User: The target is a flavodoxin-like domain-containing protein from an Asgard group archaeon.
Target sequence: MLNLKVLVAYSTRTNNTKIIAEAIYGEIEFKKEIRKIEELDNLDGYELIFFGFPIESYGPNQEVKDFLKEHSANKKIALFITHGSPEYSDFLAPWLEESKKCLDGSTELLGLFNCQGDVAQFVIDSMSKSDSPTLRYFAQESSKIKGQPDETRINKAKDFANEILNKVI
Starting binder sequence: QKSAAMKRVEQGLKDARKEYKDEEYFNGALSIIYVVGMRIIKDPKERKLAKKLFKETLEEFMEEQAKQ

A model of the two together, with the target as the first chain:
């Protein structure tokens, strides 16, 4: 009866977004695909798209912005966004708004999920090699606080996926 | 009088600004300093000031990126 084809599309910049993408993908009991955005030419042929990426300073990177600007028109999209820390929560609203602005005006935005992920190991490695003793201190201390996204955040992503799926069935 | 933790956060932000010009590395460094900083700063007033300093530091970086 329902012949939904669902895409989970995500940026390849961090493992954090992949973890959340896989959690969402696992909840889908319809025809489904999971793809990195670099593997996609467009978003055609899907009735629902979960689209995920990390945000950095003021929203998504340029590759994500360009892809959404070019391909989001007339699509049903649910966003899932990872970021560095819950302590950034005071700053997230503008960054989330910048993310939404990347969507074409014709896009049906079904929802937006965000969560904390681990700090990127390649940055920790860089700071560990810095001539600054202060940067080396922060790298050393940050190694003690890994494990994100945790099971609680993964479970919230699954709840989000089910909420969005209920909107289209 | 600033705590040693607050001074360390301030110095970390200055050093990250000097060292990282790539947005991905800078944002990562900022996140690391923030997560650790909020654990080591015990005074709620200093935490509030540190959050403001993080916002200002990020804004300054983005302004430099826009100017090239």
């Amino acid at each position: 009866m329902l012949n939904l084809k669902v895409l989970v599309a995500y940026s390849t910049r961090t493992n954090n977004t992949k973890i959340i993408a896989e959690a969402i993908y696992g909840e889908i009991e319809f025809k489904k695909e999971i793809r990195k955005i670099e593997e996609l030419d467009n978003l055609d042929g899907y009735e629902l798209i979960f689209f995920g990426f990390p945000i950095e300073s003021y929203g998504p990177n340029q590759e994500v912005k360009d892809f959404l600007k070019e391909h989001s028109a007339n699509k049903k999209i649910a966003l899932f966004i990872t970021h560095g820390s819950p302590e950034y929560s005071d700053f997230l609203a503008p960054w989330l708004e910048e993310s939404k602005k990347c969507l074409d005006g014709s896009t049906e935005l079904l929802g937006l999920f965000n969560c904390q992920g681990d700090v990127a190991q390649f940055v920790i490695d860089s700071m560990s090699k810095s001539d600054s003793p202060t940067l080396r201190y922060f790298a050393q201390e940050s190694s003690k606080i890994k494990g994100q996204p945790d099971e609680t955040r993964i479970n919230k992503a699954k709840d989000f996926a089910n909420e969005i799926l209920n909107k289209v069935i | 009088q600033k705590s040693a933790a607050m001074k360390r956060v301030e110095q970390g932000l200055k050093d990250a600004r000097k060292e990282y010009k790539d947005e991905e590395y800078f944002n990562g460094a900022l996140s690391i300093i923030y997560v650790v900083g909020m654990r080591i700063i015990k005074d709620p007033k200093e935490r509030k000031l540190a959050k403001k300093l993080f916002k200002e530091t990020l804004e300054e970086f983005m302004e430099e990126q826009a100017k090239q």
The structures and the effects discussed here are all computed, judged at the modelled binding interface, and none is measured. The first mutant changes L to I at position 30, in the binder's helix 2. What does it do?

Advisor: Predicted binding is essentially unchanged, so the baseline keeps L30. In the baseline, L30 rests against the target's Y88; I30 has no lasting contact with the target. Losing that touch costs nothing visible, so it probably contributes little.

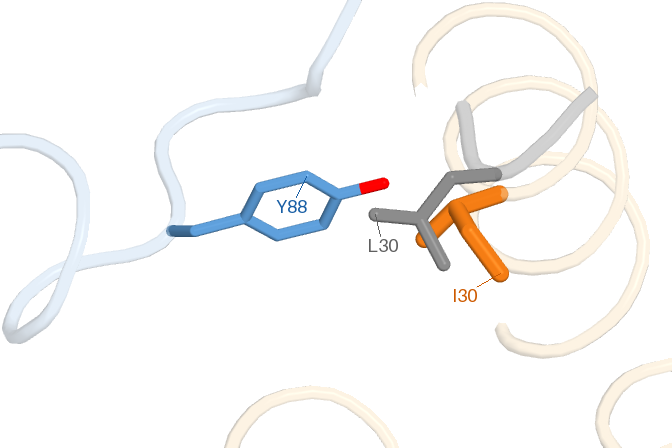
L to I at position 30, beside the target's Y88, with the old side chain in gray, the new one in orange and the target in blue. Only one of the repeated predictions is pictured each time, with dashes for its possible hydrogen bonds; the text goes by what most predictions agree on, which may be fewer bonds.

User: Next, a double mutant: R to L at position 8 in helix 1, and Y to F at position 20 in the loop before helix 2. How does it fare?

Advisor: The modelled interface improves, and both mutations join the baseline. R8 lies along the target's Y137 and F138, while L8 keeps only Y137. Y20 hydrogen-bonds to the target's S126 and to the backbone of M127; F20 gives up those bonds but still sits against both residues. A plausible reason is that nonpolar side chains suit these largely nonpolar surroundings, though the pair can't be separated.

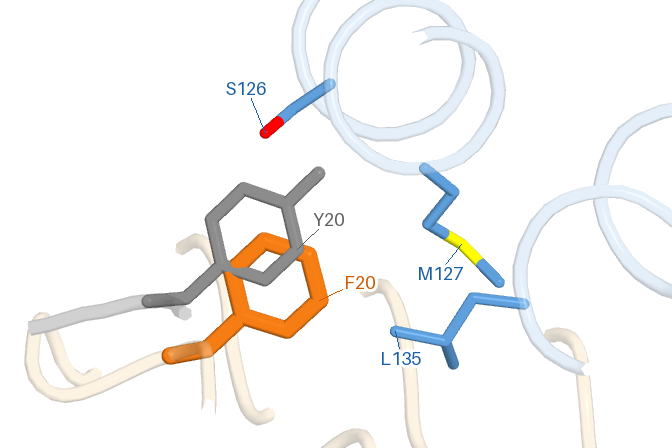
Y to F at position 20, near the target's S126, M127 and L135.

User: What about E to P at position 23, near the start of helix 2?

Advisor: It makes no real difference to computed binding, and E23 stays. E23 touches the target's S57 and hydrogen-bonds to the backbone of Y58. P23 can't make that bond, but it lies against Y58. Proline is often tolerated in a helix's first turn, which may be why the swap is harmless here.

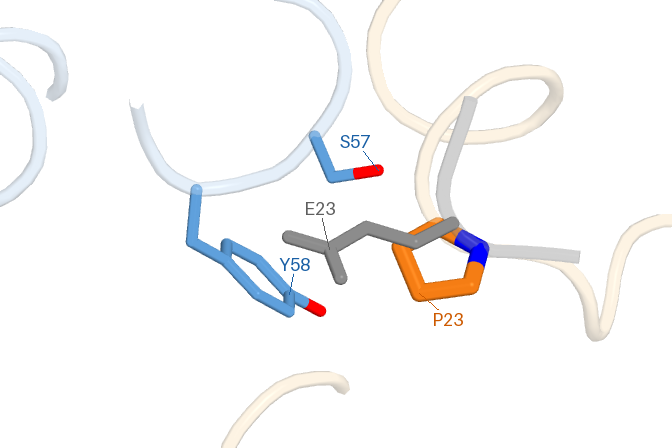
E to P at position 23, near the target's S57 and Y58.

User: And R to D at position 39, further along helix 2?

Advisor: This one is expected to reduce affinity, so R39 remains. R39 forms a salt bridge with the target's E141, despite having the like-charged K144 nearby. D39 reverses the charge and pairs with K144 instead. The new pairing apparently doesn't make up for the lost one.

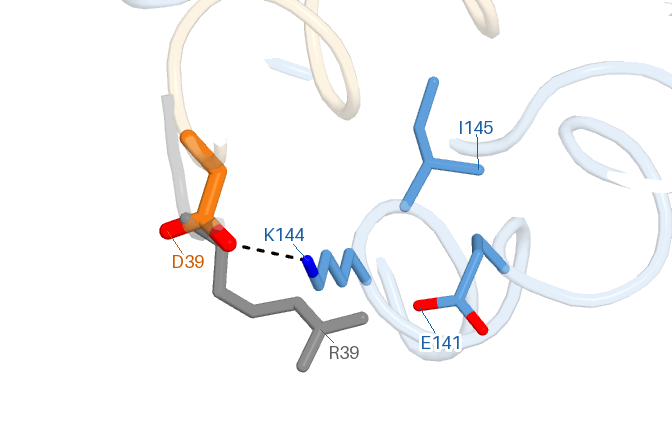
R to D at position 39, near the target's E141, K144 and I145.

User: The next mutant has three mutations: V to T at position 35 and V to I at position 36, both in helix 2, and F to H at position 61 in helix 3.

Advisor: Computed binding goes up, and all three are carried forward. T35 keeps V35's contacts with the target's P86 and I145 and adds a hydrogen bond to Q116. I36 holds the same neighbors as V36: F138, E141 and I145. H61 hydrogen-bonds to the target's Y58, where F61 had no steady contact. The added polar contacts may help, but no single mutation can claim the gain.

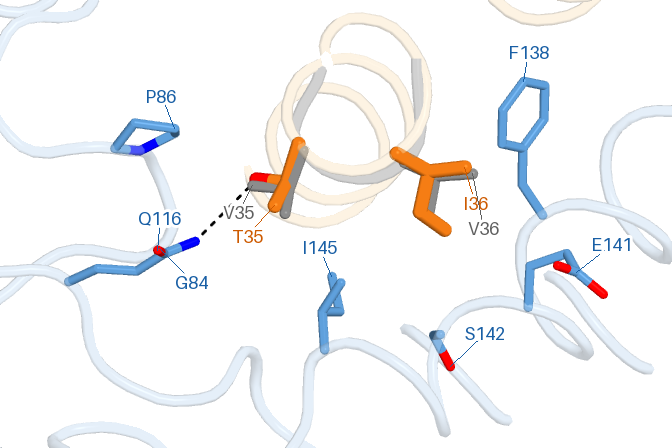
V to T at position 35 and V to I at position 36, near the target's G84, P86, Q116, F138, E141, S142 and I145.

User: Now E to P at position 23 again, this time with S to A at position 31 in helix 2?

Advisor: Predicted affinity holds level, so neither mutation is kept. P23 touches the target's S57 and Y58, just as E23 does. S31 sits on G84 and hydrogen-bonds to S85; A31 loses the bond but touches both. That hydrogen bond may therefore be worth little.

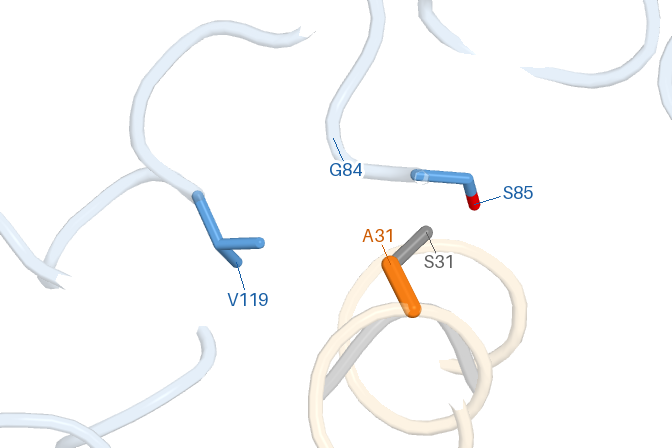
S to A at position 31, near the target's G84, S85 and V119.

User: What does M to Q at position 62, in helix 3, do?

Advisor: Predicted binding is weaker, and M62 stays in the baseline. Both side chains rest on the target's Y58, although the binder's E24 loses its contact with the target's E56. Q is more polar than M, but the contacts hardly change and don't really explain the drop.

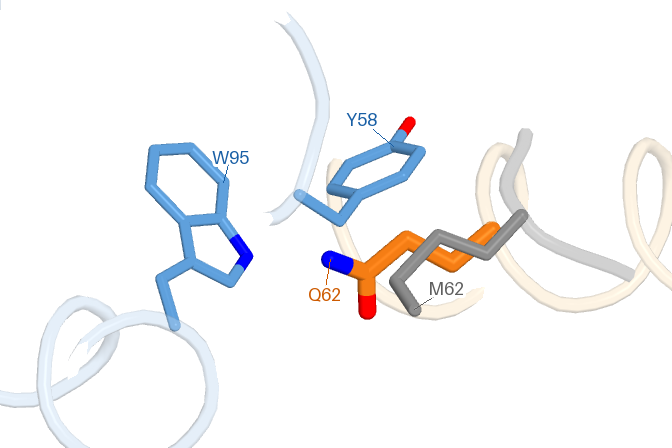
M to Q at position 62, near the target's Y58 and W95.

User: And I to E at position 33, in helix 2?

Advisor: The modelled interface improves, and E33 enters the baseline. That may look surprising, since a charged side chain replaces a nonpolar one beside the target's F138. Yet E33 still touches F138, and the binder's N27 gains a hydrogen bond to the target's Y58. The contacts offer only a partial explanation.

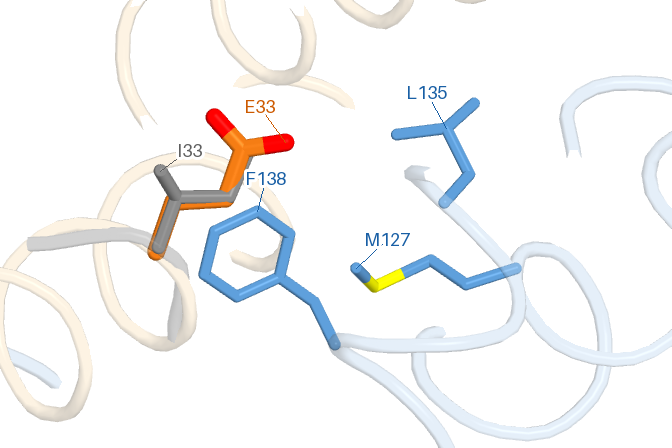
I to E at position 33, near the target's M127, L135 and F138.

User: Consider Q to T at position 11 in helix 1, combined with T to F at position 35 and M to Y at position 38 in helix 2.

Advisor: Affinity is expected to fall sharply, and the baseline stands. T11 still meets the target's T134. F35 loses T35's hydrogen bond to Q116 and its contacts with P86 and I145, lying instead against G84, S85, F91, L92 and W95. Y38 reaches P86, Y88, S89 and F91, where M38 only grazes Y88. So the mutant gains aromatic contacts and still does much worse; the bulk of F35 may be forcing a poorer arrangement, though the mutations weren't separated.

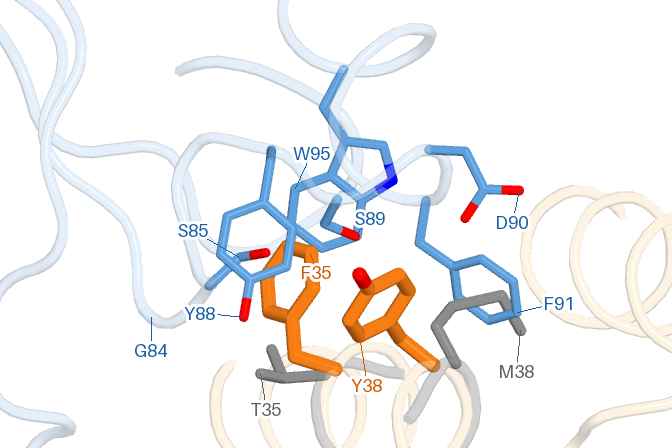
T to F at position 35 and M to Y at position 38, with the old binder laid onto the new pose, near the target's G84, S85, Y88, S89, D90, F91 and W95.

User: How about E to L at position 24, E to L at position 33 and I to V at position 40, all in helix 2?

Advisor: Computed binding stays about where it was, so none is adopted. E24 has a salt bridge with the target's R13 but also sits near the like-charged E56. L24 loses both effects and keeps its contacts with E56 and F122, so attraction and repulsion may roughly cancel. L33 still touches F138, and V40 loses only I40's faint contact with Y137.

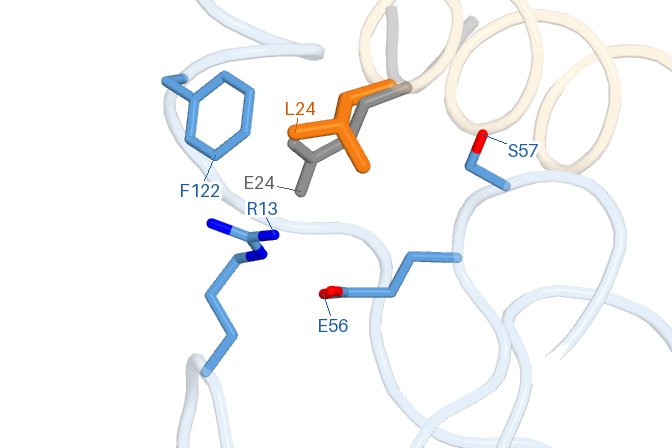
E to L at position 24, near the target's R13, E56, S57 and F122.

User: Another triple mutant: E to Q at position 19 in helix 1, with Y to R at position 34 and I to L at position 36 in helix 2?

Advisor: The modelled interface deteriorates badly, and the baseline is unchanged. Q19 keeps the hydrogen bond to the target's S130, and L36 keeps all of I36's neighbors. The clearest change is at position 34: Y34 lies against P86, Y88, S89 and F91, whereas R34 leaves them for S85 and the backbone of G84. Losing an aromatic side chain there is a likely cause, but not an isolated one.

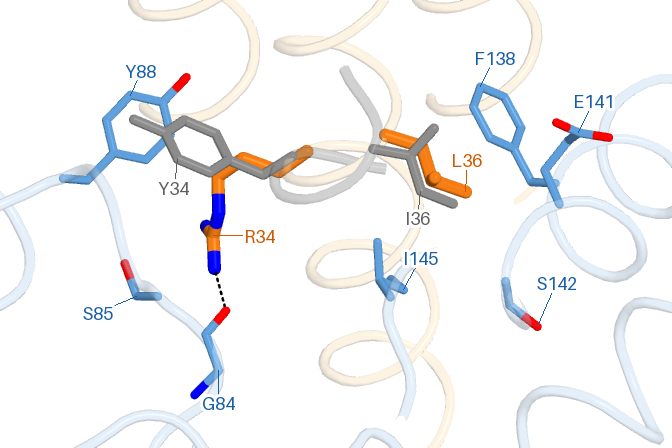
Y to R at position 34 and I to L at position 36, near the target's G84, S85, Y88, F138, E141, S142 and I145.

User: What if Y34 becomes E instead, together with G to M at position 12 in helix 1?

Advisor: This pair is predicted to weaken binding, so G12 and Y34 stay. M12 settles on the target's T134, L135 and F138, which G12 barely reaches. E34 still touches P86 and F91 and hydrogen-bonds to S89, but loses Y88. A charged side chain is probably a poor stand-in for an aromatic one here, though M12 could also share the blame.

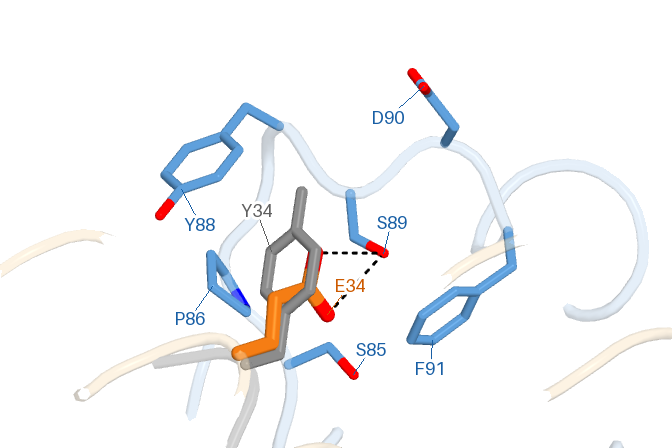
Y to E at position 34, near the target's S85, P86, Y88, S89, D90 and F91.

User: And Y to F at position 34, with E to N at position 33 and I to R at position 40?

Advisor: Predicted affinity barely moves, and the baseline is retained. F34 keeps all four of Y34's neighbors, so the ring seems to matter more than the hydroxyl. N33 still touches the target's F138. R40 gains a hydrogen bond to Y137 and a salt bridge with E141, but it sits near K144, and the binder's R39 loses its contacts with K144 and I145.

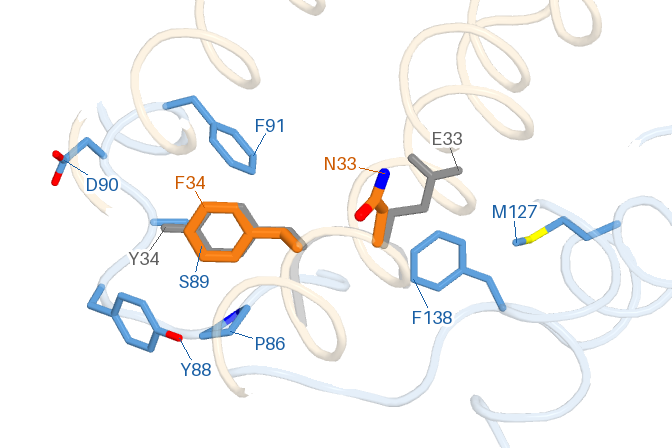
E to N at position 33 and Y to F at position 34, near the target's P86, Y88, S89, D90, F91, M127 and F138.

User: Next come Q to S at position 11 in helix 1, and E to D at position 23 and E to H at position 24 in helix 2.

Advisor: Computed binding goes down, and all three are dropped. S11 adds a hydrogen bond to the target's T134, and D23 adds bonds to S57 and Y58. H24 keeps F122 but loses E56 and the salt bridge with R13. E24L also lost that salt bridge without a clear penalty, so its loss alone is an unlikely explanation. The binder's N27 and S31 lose hydrogen bonds as well.

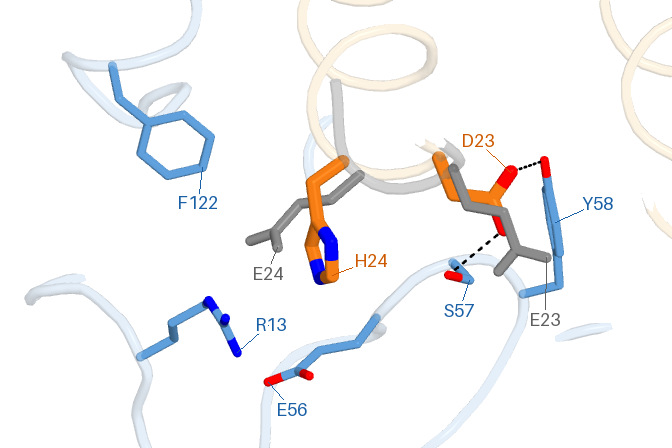
E to D at position 23 and E to H at position 24, near the target's R13, E56, S57, Y58 and F122.

User: What about D to Q at position 15 in helix 1, F to Y at position 20 in the loop and T to L at position 35 in helix 2?

Advisor: Predicted binding is much weaker, so the baseline holds. Q15 loses D15's hydrogen bond to the target's S132. Y20 regains bonds to S126 and the backbone of M127 but loses L135. L35 stays near P86, Q116 and I145 without T35's hydrogen bond to Q116. Trading polar contacts for a larger nonpolar side chain at 35 may hurt, but three changes are mixed here.

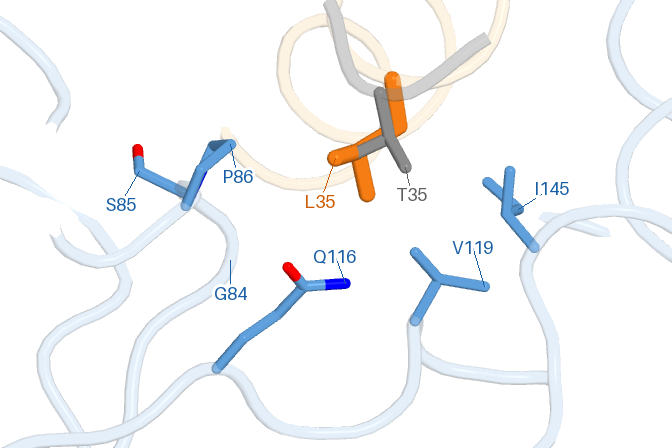
T to L at position 35, near the target's G84, S85, P86, Q116, V119 and I145.

User: Now E to P at position 23, S to A at position 31 and M to Q at position 62, all together?

Advisor: This mutant is expected to enhance affinity, and all three mutations enter the baseline. P23 touches the target's S57 and Y58, A31 keeps G84 but not the bond to S85, and Q62 stays on Y58. Nearby, the binder's N27 gains a hydrogen bond to the backbone of Y58, and K55 touches F91. The first two mutations changed little as a pair, and M62Q alone looked harmful before E33 was present. The benefit seems to depend on context, and the contacts don't settle why.

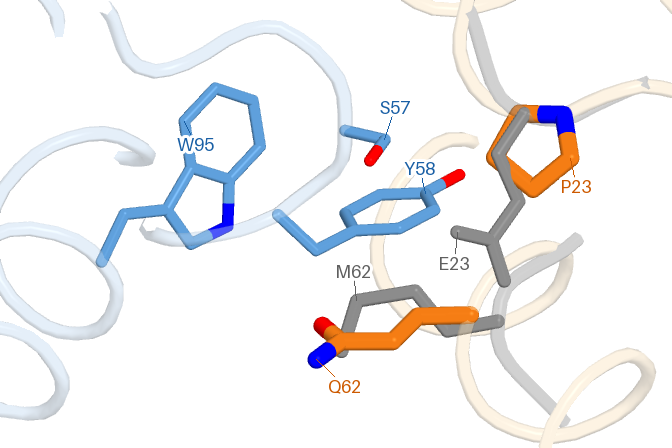
E to P at position 23 and M to Q at position 62, near the target's S57, Y58 and W95.

User: Which design is best overall, and how does it compare with the start?

Advisor: It is this latest baseline, with predicted binding far stronger than the starting design's.
Best binder sequence: QKSAAMKLVEQGLKDARKEFKDPEYFNGALAIEYTIGMRIIKDPKERKLAKKLFKETLEEHQEEQAKQ

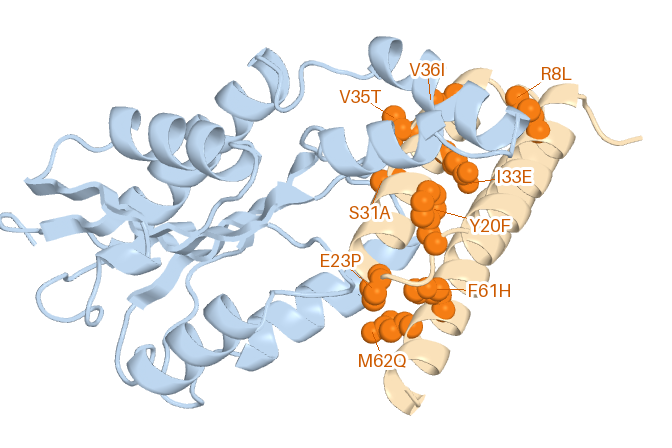
The whole complex, with the target in pale blue, the binder in pale orange and the side chains that differ from the start as orange spheres.

User: So what does this target want from a binder?

Advisor: The predictions favor a helix 2 whose side chains are matched closely to their neighbors. Position 34 wants an aromatic ring against the target's P86, Y88 and F91: F does about as well as Y, while R and E appear only in weaker mutants. Position 35 seems to want a small side chain that can hydrogen-bond to Q116; F and L both came with large losses, always alongside other changes. I36 suits the surface around F138 and I145, and R39 should keep its positive charge near E141, the one lesson here that rests on a single mutation.

At the edges, L8 beside Y137 and F20 beside M127 look favorable as a pair. D15 and E19 supply hydrogen bonds to S132 and S130, and their replacements appear only in much weaker mutants, again in company. Around Y58, N27 and H61 offer polar contacts, while P23 and Q62 are best judged together with the rest of the design.

Position 33 is forgiving: E improves on I, and L or N changes little in combination. Positions 30 and 40 also tolerate change. The main things to avoid are charge at 34, bulk at 35 and a reversed charge at 39. It is also unwise to count contacts as proof of gain, since several mutants add them and still look worse.